# Substitutions in a nanobody designed against Ficolin-1-like

Target, Ficolin-1-like from the nasuta subgroup: MASFFLGLDKIHALTTEFSQELLVILEDFQGTEVFEKYERFAIADEDELYALNTLTPGSGTAGDSLIHNKFYNFSTYDRDNDASDKNCAEERKGAWWYKNCTRAQFTGIYNGTSSLGIYWSEFRNKTSLKKTIMMIRPRKISYIDDD

Starting nanobody, numbered sequentially along the chain: QVQLQESGGGLVAAGGSLRLSCAASGNTSNINNYGWYRQAPGKERELVASINILGFTNYADSVKGRFTISRDNAKNTVYLAMASLKPEDTAVYYCAALKTEYYIIVISGDRPFNYWGQGTQVTVSS

Predicted structure:
Amino acid sequence: MASFFLGLDKIHALTTEFSQELLVILEDFQGTEVFEKYERFAIADEDELYALNTLTPGSGTAGDSLIHNKFYNFSTYDRDNDASDKNCAEERKGAWWYKNCTRAQFTGIYNGTSSLGIYWSEFRNKTSLKKTIMMIRPRKISYIDDD
Amino acid sequence: QVQLQESGGGLVAAGGSLRLSCAASGNTSNINNYGWYRQAPGKERELVASINILGFTNYADSVKGRFTISRDNAKNTVYLAMASLKPEDTAVYYCAALKTEYYIIVISGDRPFNYWGQGTQVTVSS
């Protein structure tokens, strides 16, 4: 698998140390590149099941396929923490902040079919994407809280 | 502009070791990630290892436990220590750098590296 996932404890630590903005970049197999930016992104710790507890509305050219999973827990094949009667992670072959289940996942089967793949519904529906990236940086704000 | 120069490739017997180096020069501010890729004849280029500015590493399954990526930020240099080499490790090895202010936390597919070296040949004889 060519995928990389930094690790939930490390993502939690980074997003707790400083307020982080999130940039999502996507590319389809035709070479079209789009993005979605979130001014604040954070996840909870293990005791709170790494929930996606901070996510501002997205903006950009991709459309926002992550906002629907805000406040939901992180689920894996063997840890069903989703908001569904079924195990979303098992059915979608991924690990994500599943609700019932998701409009996007970056942890499915590379070039997989339909909801088993790596997709972002607001960009190309459930058609598999060639590249998907989530990356963060500290918000460039003064020490005076602006929110 | 960033220029990347690999060194340390060569011929080595199976079971042996090599250490690749990649020196970055030019405007090296905000090199957040380095990567090592390899391409064997007739194969697609594949990511071997990557390291971010915080030292978090990622490895291809085929090299885990045998290869170690490291970086020296003061020297703007990234290394790939390769041990227990196998004939299937034979490839041209490319250094790559990502100049950005972001830390990558999840990715699928190719990395968005924006600077590449010319490559160095590694040949592992049986």

All structures and effects on binding were computed, and none was tested by experiment.

## I105L and V106F

In the nanobody's CDR3, Ile105 packed against target Leu6, Ile11, Phe41, Met134 and Ile136, and Val106 against target Phe5, Phe106 and Met134. Substituting both was predicted to be deleterious. The nanobody's new phenylalanine reached target Phe74, Trp96 and Trp97, but the pose shifted and Leu105 lost its packing and backbone hydrogen bond with target Leu6. The larger ring may have displaced the loop.

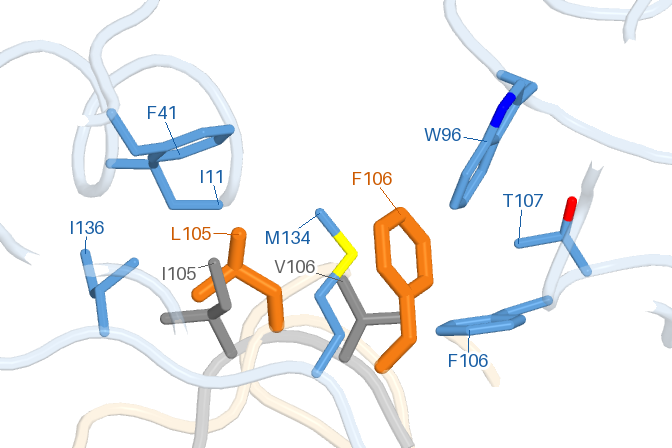
V106F and I105L are shown with old side chains gray, new ones orange and target residues blue, including Ile11, Trp96 and Met134. Throughout, dashed lines are the polar contacts of just the one model drawn; the text counts only contacts that most of the models share.

## T57S and Y103T

Thr57 in CDR2 had no persistent contact, while Tyr103 in CDR3 shared a backbone hydrogen bond with target Ile136. The pair was predicted to be neutral, and the starting design remained the incumbent. Ser57 stayed free and Thr103 kept the bond, suggesting that position 103 contributed mainly through its backbone.

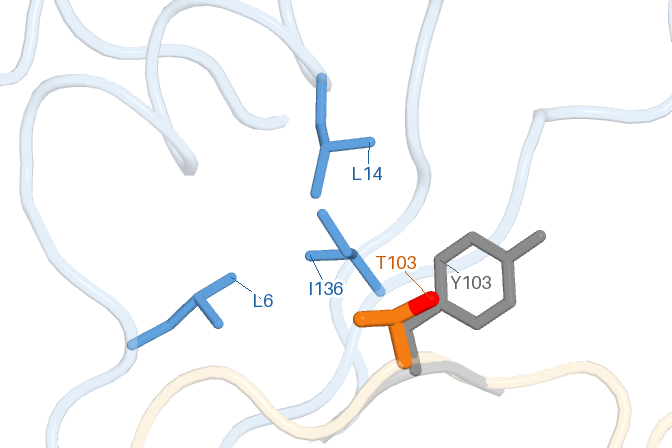
Y103T is shown beside target Leu6, Leu14 and Ile136.

## Y102H and D110I

In CDR3, Tyr102 lay against target Leu23, Met135, Ile136 and Arg137, hydrogen bonding to the last, while Asp110 grazed target Lys131. The modelled interaction became much weaker. No reliable pose emerged to explain why, although the smaller histidine might have covered the tyrosine's site poorly.

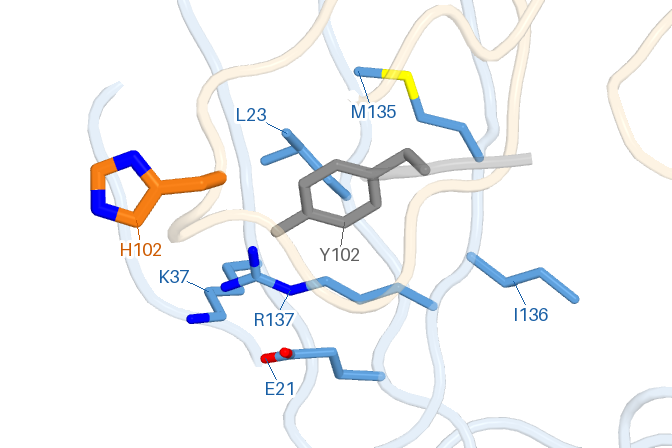
Y102H is overlaid on the earlier design's pose, near target Leu23, Met135 and Arg137.

## I104V

Ile104 in CDR3 rested on target Ile133 and Met135. Shortening it by one carbon was predicted to be deleterious. The mutant could not be placed with confidence, so a loss of hydrophobic packing was only a possible cause.

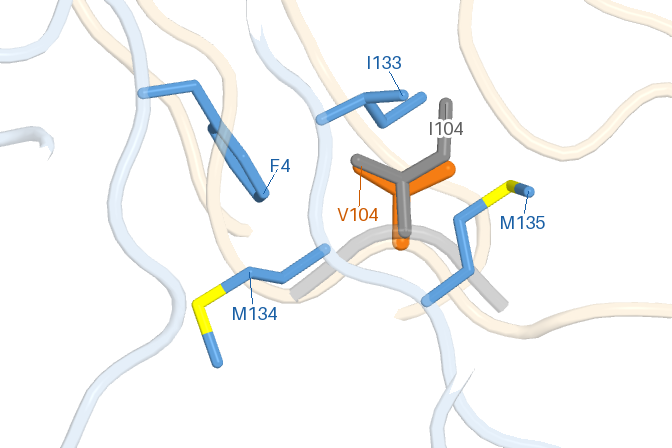
I104V is shown with target Phe4, Ile133 and Met135.

## S108V and R111G

In CDR3, Ser108 touched target Ile118 and shared a backbone hydrogen bond with target Thr132, while Arg111 brushed target Ala2 and Phe4. This mutant was predicted to be beneficial and became the incumbent.

Val108 kept the serine's contacts and added target Phe106 and Tyr110, aromatic neighbours that probably suited a nonpolar side chain. Gly111 skimmed target Lys131 and Ile133. Elsewhere, nanobody Leu47, Phe56 and Thr57 gained contacts with target Phe4, Leu14 and Lys10, respectively, while Ile104 and Ile107 left target Ile133. Glycine may also have let the loop settle differently, so neither substitution could take sole credit.

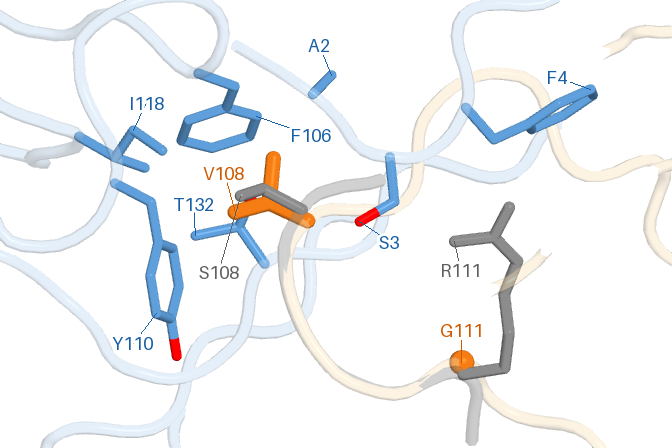
S108V and R111G are shown with target Phe4, Phe106, Tyr110 and Ile118.

## S50D and I104V

Ser50 in CDR2 lightly touched target Phe4, and Ile104 now lay against target Phe4 and Met135. With both replaced, the modelled interaction got weaker. Val104 kept both partners and Asp50 packed against target Phe4, but framework Leu47 lost that ring. A carboxylate may have been a poor neighbour for it, although I104V had already been unfavorable alone.

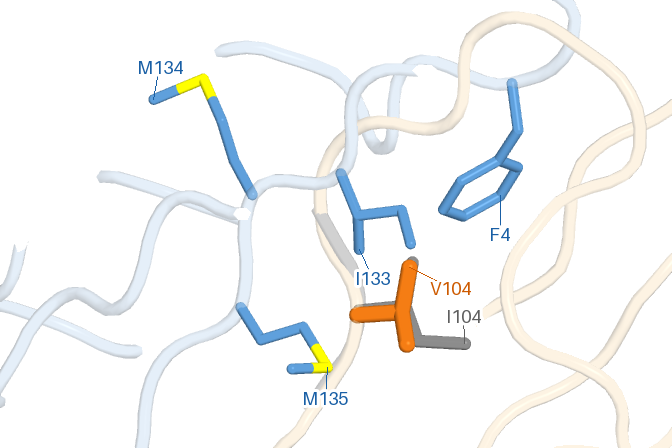
I104V is shown near target Phe4, Met134 and Met135.

## I105L and I107A

Ile105 occupied the hydrophobic cluster around target Leu6 and Ile11, and its CDR3 neighbour Ile107 met target Phe4 through both side chain and backbone. The predicted effect was deleterious. The backbone bonds survived, and Ala107 added one to target Ser3, but packing against target Leu6 and Phe4 was lost. Backbone pairing apparently could not make up for the missing nonpolar contact.

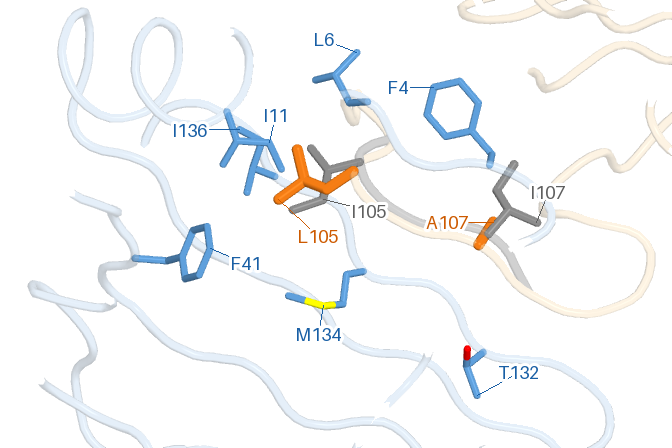
I105L and I107A are shown among target Phe4, Leu6, Ile11 and Met134.

## F56Y and I104R

Phe56 in CDR2 sat against target Leu6, Lys10 and Leu14, and Ile104 against target Phe4 and Met135. The mutant was predicted to be strongly deleterious and gave no dependable pose. Both substitutions introduced polar groups at largely nonpolar contacts, where shedding water might have been costly, especially for arginine.

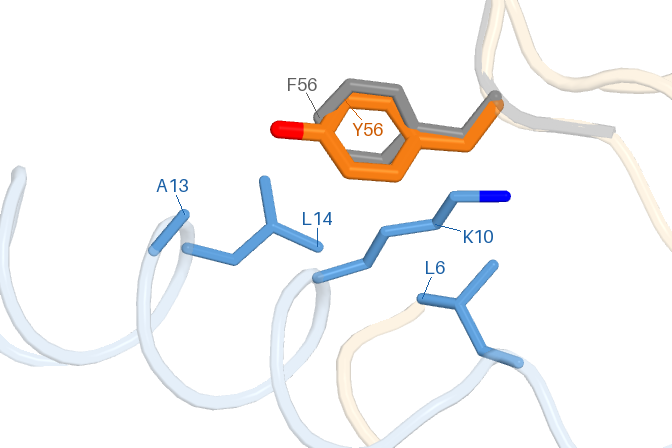
F56Y is overlaid on the earlier design's pose, beside target Leu6, Lys10 and Leu14.

## F56P and Y103L

Phe56 covered that same target patch, and Tyr103 now touched target Leu14 besides bonding to the backbone of target Ile136. The modelled interaction weakened. Leu103 preserved those contacts and added packing against target Ile136, whereas Pro56 met only target Phe4. Uncovering the patch beneath the phenylalanine was the likelier cause.

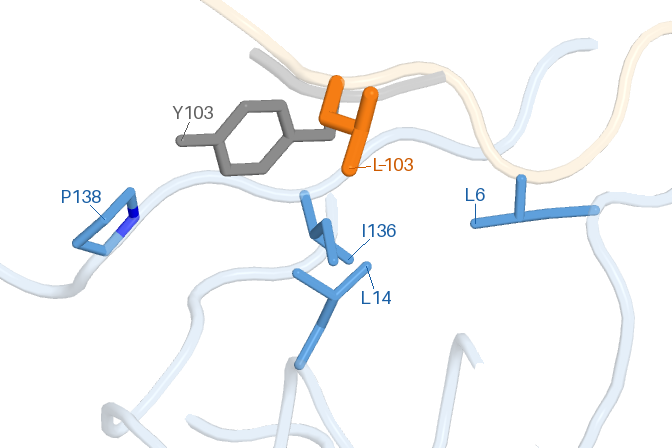
Y103L is shown with target Leu14, Ile136 and Pro138.

## P112V

Pro112, late in CDR3, leaned on target Ile133. Valine here was predicted to be deleterious. It kept that contact, and nanobody Ile104 regained the same partner, so the contacts did not explain the result. Proline's constrained backbone may have helped shape the loop.

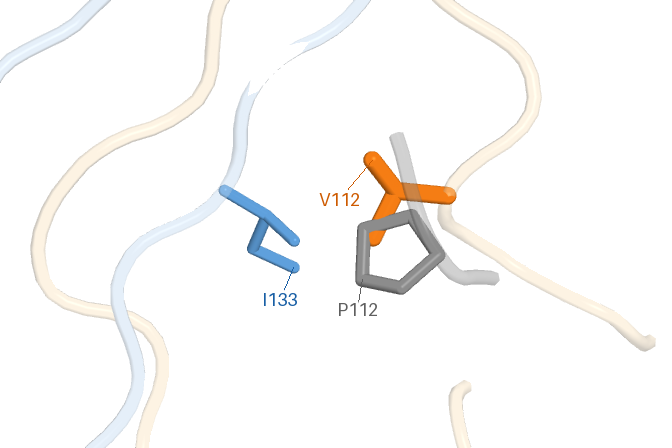
P112V is shown next to target Ile133.

## E101D and Y103I

Glu101 in CDR3 formed a salt bridge with target Arg137, while Tyr103 contacted target Leu14 and the backbone of target Ile136. The modelled interaction got stronger, and both substitutions joined S108V and R111G in the incumbent.

The shorter Asp101 retained the salt bridge, Ile103 added packing against target Ile136, and Ile107 returned to target Ile133. A beta-branched residue may have suited the backbone pairing at 103, but threonine, also branched, had belonged to a neutral pair. Isoleucine's greater hydrophobicity or the aspartate could have made the difference.

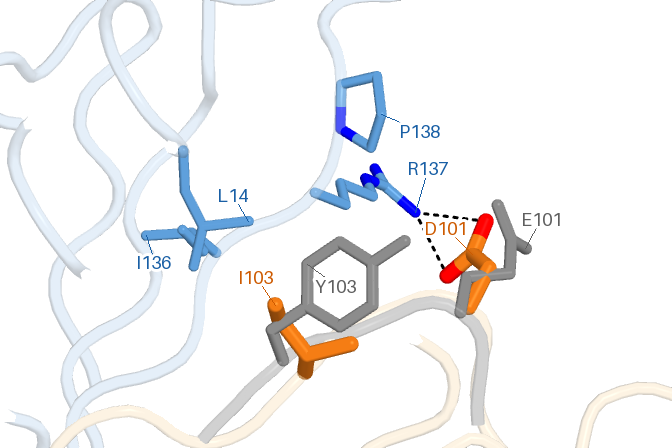
Y103I and E101D are shown with target Leu14, Ile136 and Arg137.

## T57S

Thr57 in CDR2 now made only glancing contact with target Leu6 and Lys10. Removing its methyl group was predicted to be beneficial, and this mutant became the incumbent. Ser57 had no lasting partner, while Ile103 lost target Leu14 and Ile105 lost target Phe41, so the contacts did not account for the gain. Because T57S had been neutral alongside Y103T, its effect may have depended on the surrounding sequence.

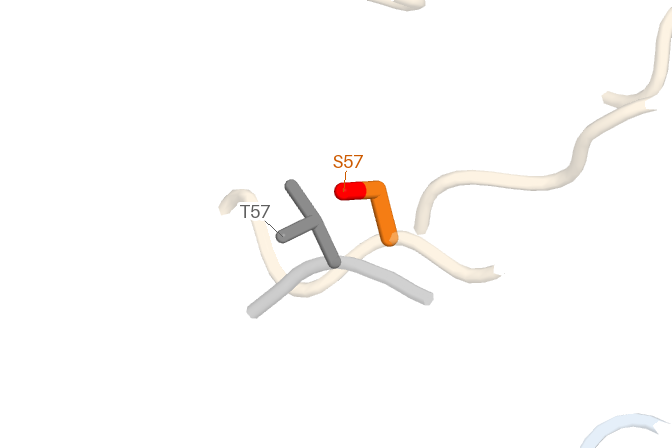
T57S is shown with no target residue close enough to draw.

## V106M and I107L

Val106 packed against target Phe5 and Met134, and Ile107 against target Phe4 and Ile133. Replacing them weakened the modelled interaction. All these contacts persisted, and Met106 also reached target Trp96 and Phe106, leaving the decline unexplained by packing. Losing two beta-branched residues may have made the strand-like conformation less favorable.

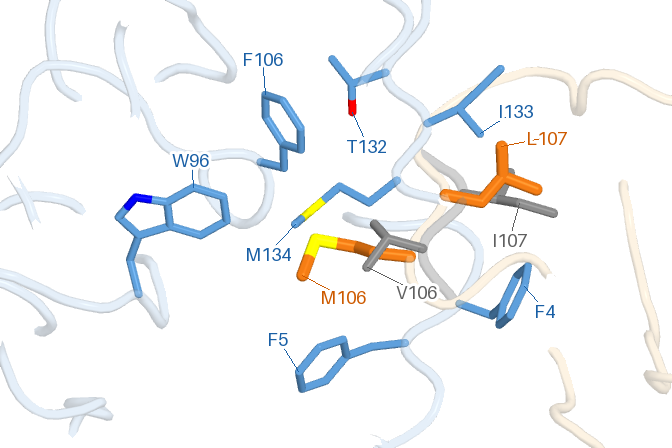
V106M and I107L are shown among target Phe4, Phe5, Trp96 and Ile133.

## N33P and I104V

Asn33 in CDR1 had no stable target partner, and Ile104 rested on target Met135. Together the substitutions were predicted to be deleterious. Pro33 stayed unengaged and Val104 kept its contact, but Ile107 lost target Ile133. The result resembled that of I104V alone, so any cost of the proline remained uncertain.

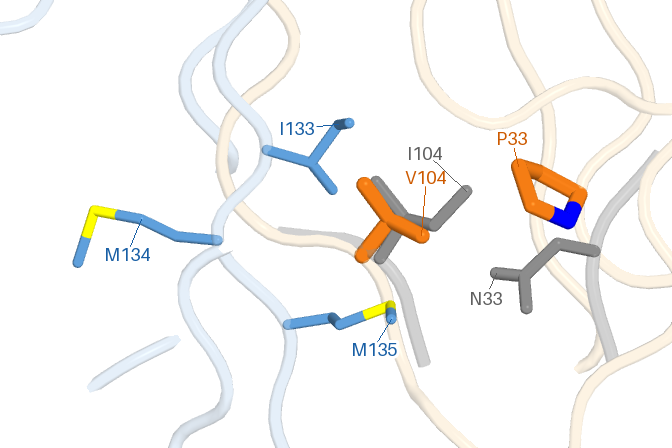
I104V and N33P are shown with target Ile133, Met134 and Met135.

## I104V and I105L

Ile104 touched target Met135, while Ile105 nestled among target Leu6, Ile11, Met134 and Ile136. The modelled interaction got far weaker. Val104 added target Phe4, Leu105 exchanged packing with target Leu6 for target Phe41, and Ile107 lost target Ile133. Every I105L mutant had lost that Leu6 packing, suggesting that side-chain shape mattered as well as hydrophobicity.

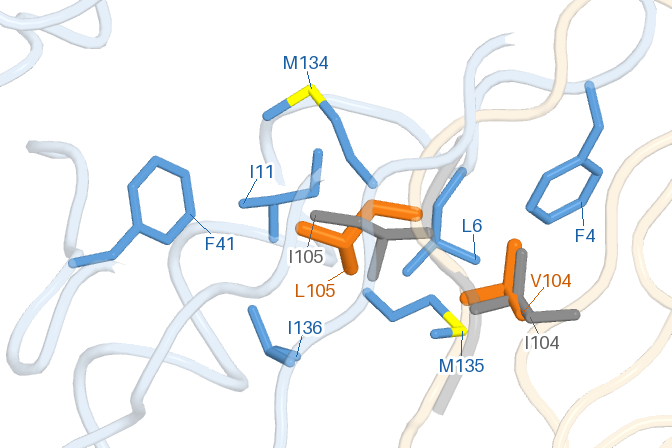
I105L and I104V are shown with target Phe4, Leu6, Phe41 and Met135.

## I104V and P112V

Ile104 and Pro112 lay against target Met135 and Ile133, respectively. Changing both to valine was predicted to be strongly deleterious. Both contacts survived, and Val104 added target Phe4 and Ile133, so no lost contact explained the decline. Each substitution had been unfavorable alone, and their costs probably accumulated.

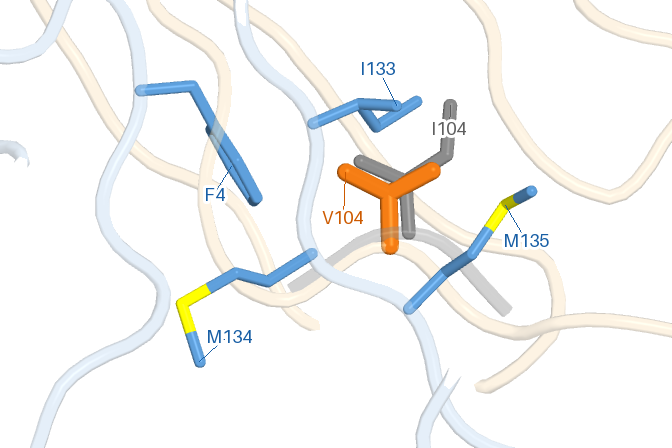
I104V is shown beside target Phe4, Ile133 and Met135.

## Y102I

Tyr102 spanned target Leu23, Met135, Ile136 and Arg137 and hydrogen bonded to the arginine. Isoleucine made the modelled interaction much weaker. It reached only target Met135 and Arg137, and both the hydrogen bond and the neighbouring salt bridge from nanobody Asp101 disappeared. Tyrosine probably supplied a broad packing surface while helping to position the arginine.

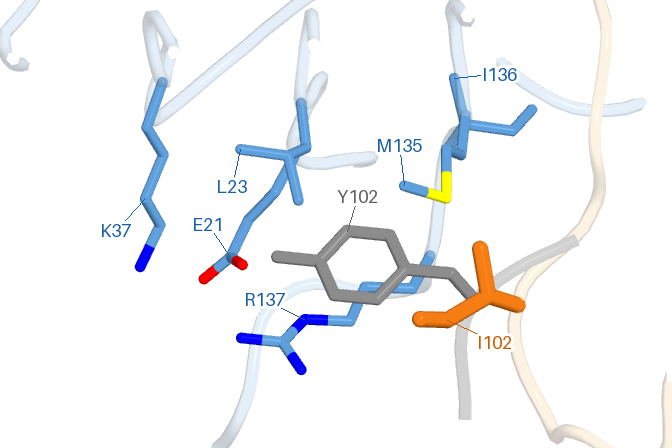
Y102I is shown with target Leu23, Met135, Ile136 and Arg137.

## The final design and the target's preferences

The best design carried T57S, E101D, Y103I, S108V and R111G, and its predicted interaction was far stronger than the starting nanobody's.

Final sequence: QVQLQESGGGLVAAGGSLRLSCAASGNTSNINNYGWYRQAPGKERELVASINILGFSNYADSVKGRFTISRDNAKNTVYLAMASLKPEDTAVYYCAALKTDYIIIVIVGDGPFNYWGQGTQVTVSS

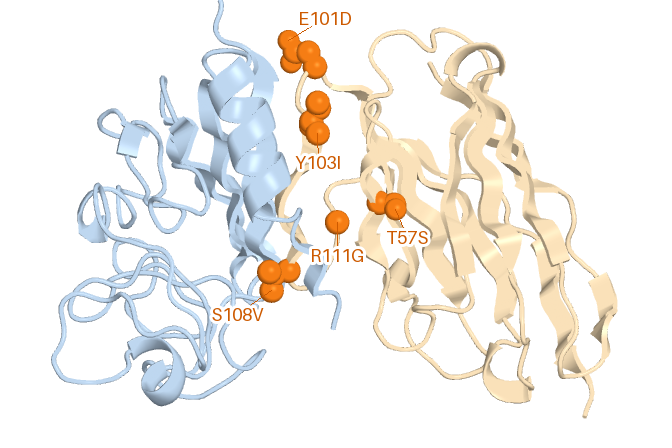
The final complex is shown with the target pale blue, the nanobody pale orange and the substituted side chains as orange spheres.

The predictions favored a CDR3 that paired its backbone with target Phe4, Leu6, Thr132, Met134 and Ile136, using hydrophobic, beta-branched residues from 103 to 108. Single substitutions supported keeping the aromatic Tyr102, the full length of Ile104 and the ring of Pro112, and favored a small serine at 57. Evidence from paired substitutions, which was less certain, favored Ile105 against target Leu6, Val106 and Ile107 beside it, and Val108 against target Phe106 and Tyr110. It also favored an acidic residue at 101 facing target Arg137, glycine at 111 and Phe56 over the patch around target Leu14.

The predictions disfavored mutants that removed the tyrosine at 102, shortened 104, enlarged 106, placed leucine at 105 or put charge on the nonpolar contacts. Even conservative hydrophobic exchanges could weaken the modelled interaction, so the shape of each side chain appeared to matter more than how many target residues it reached.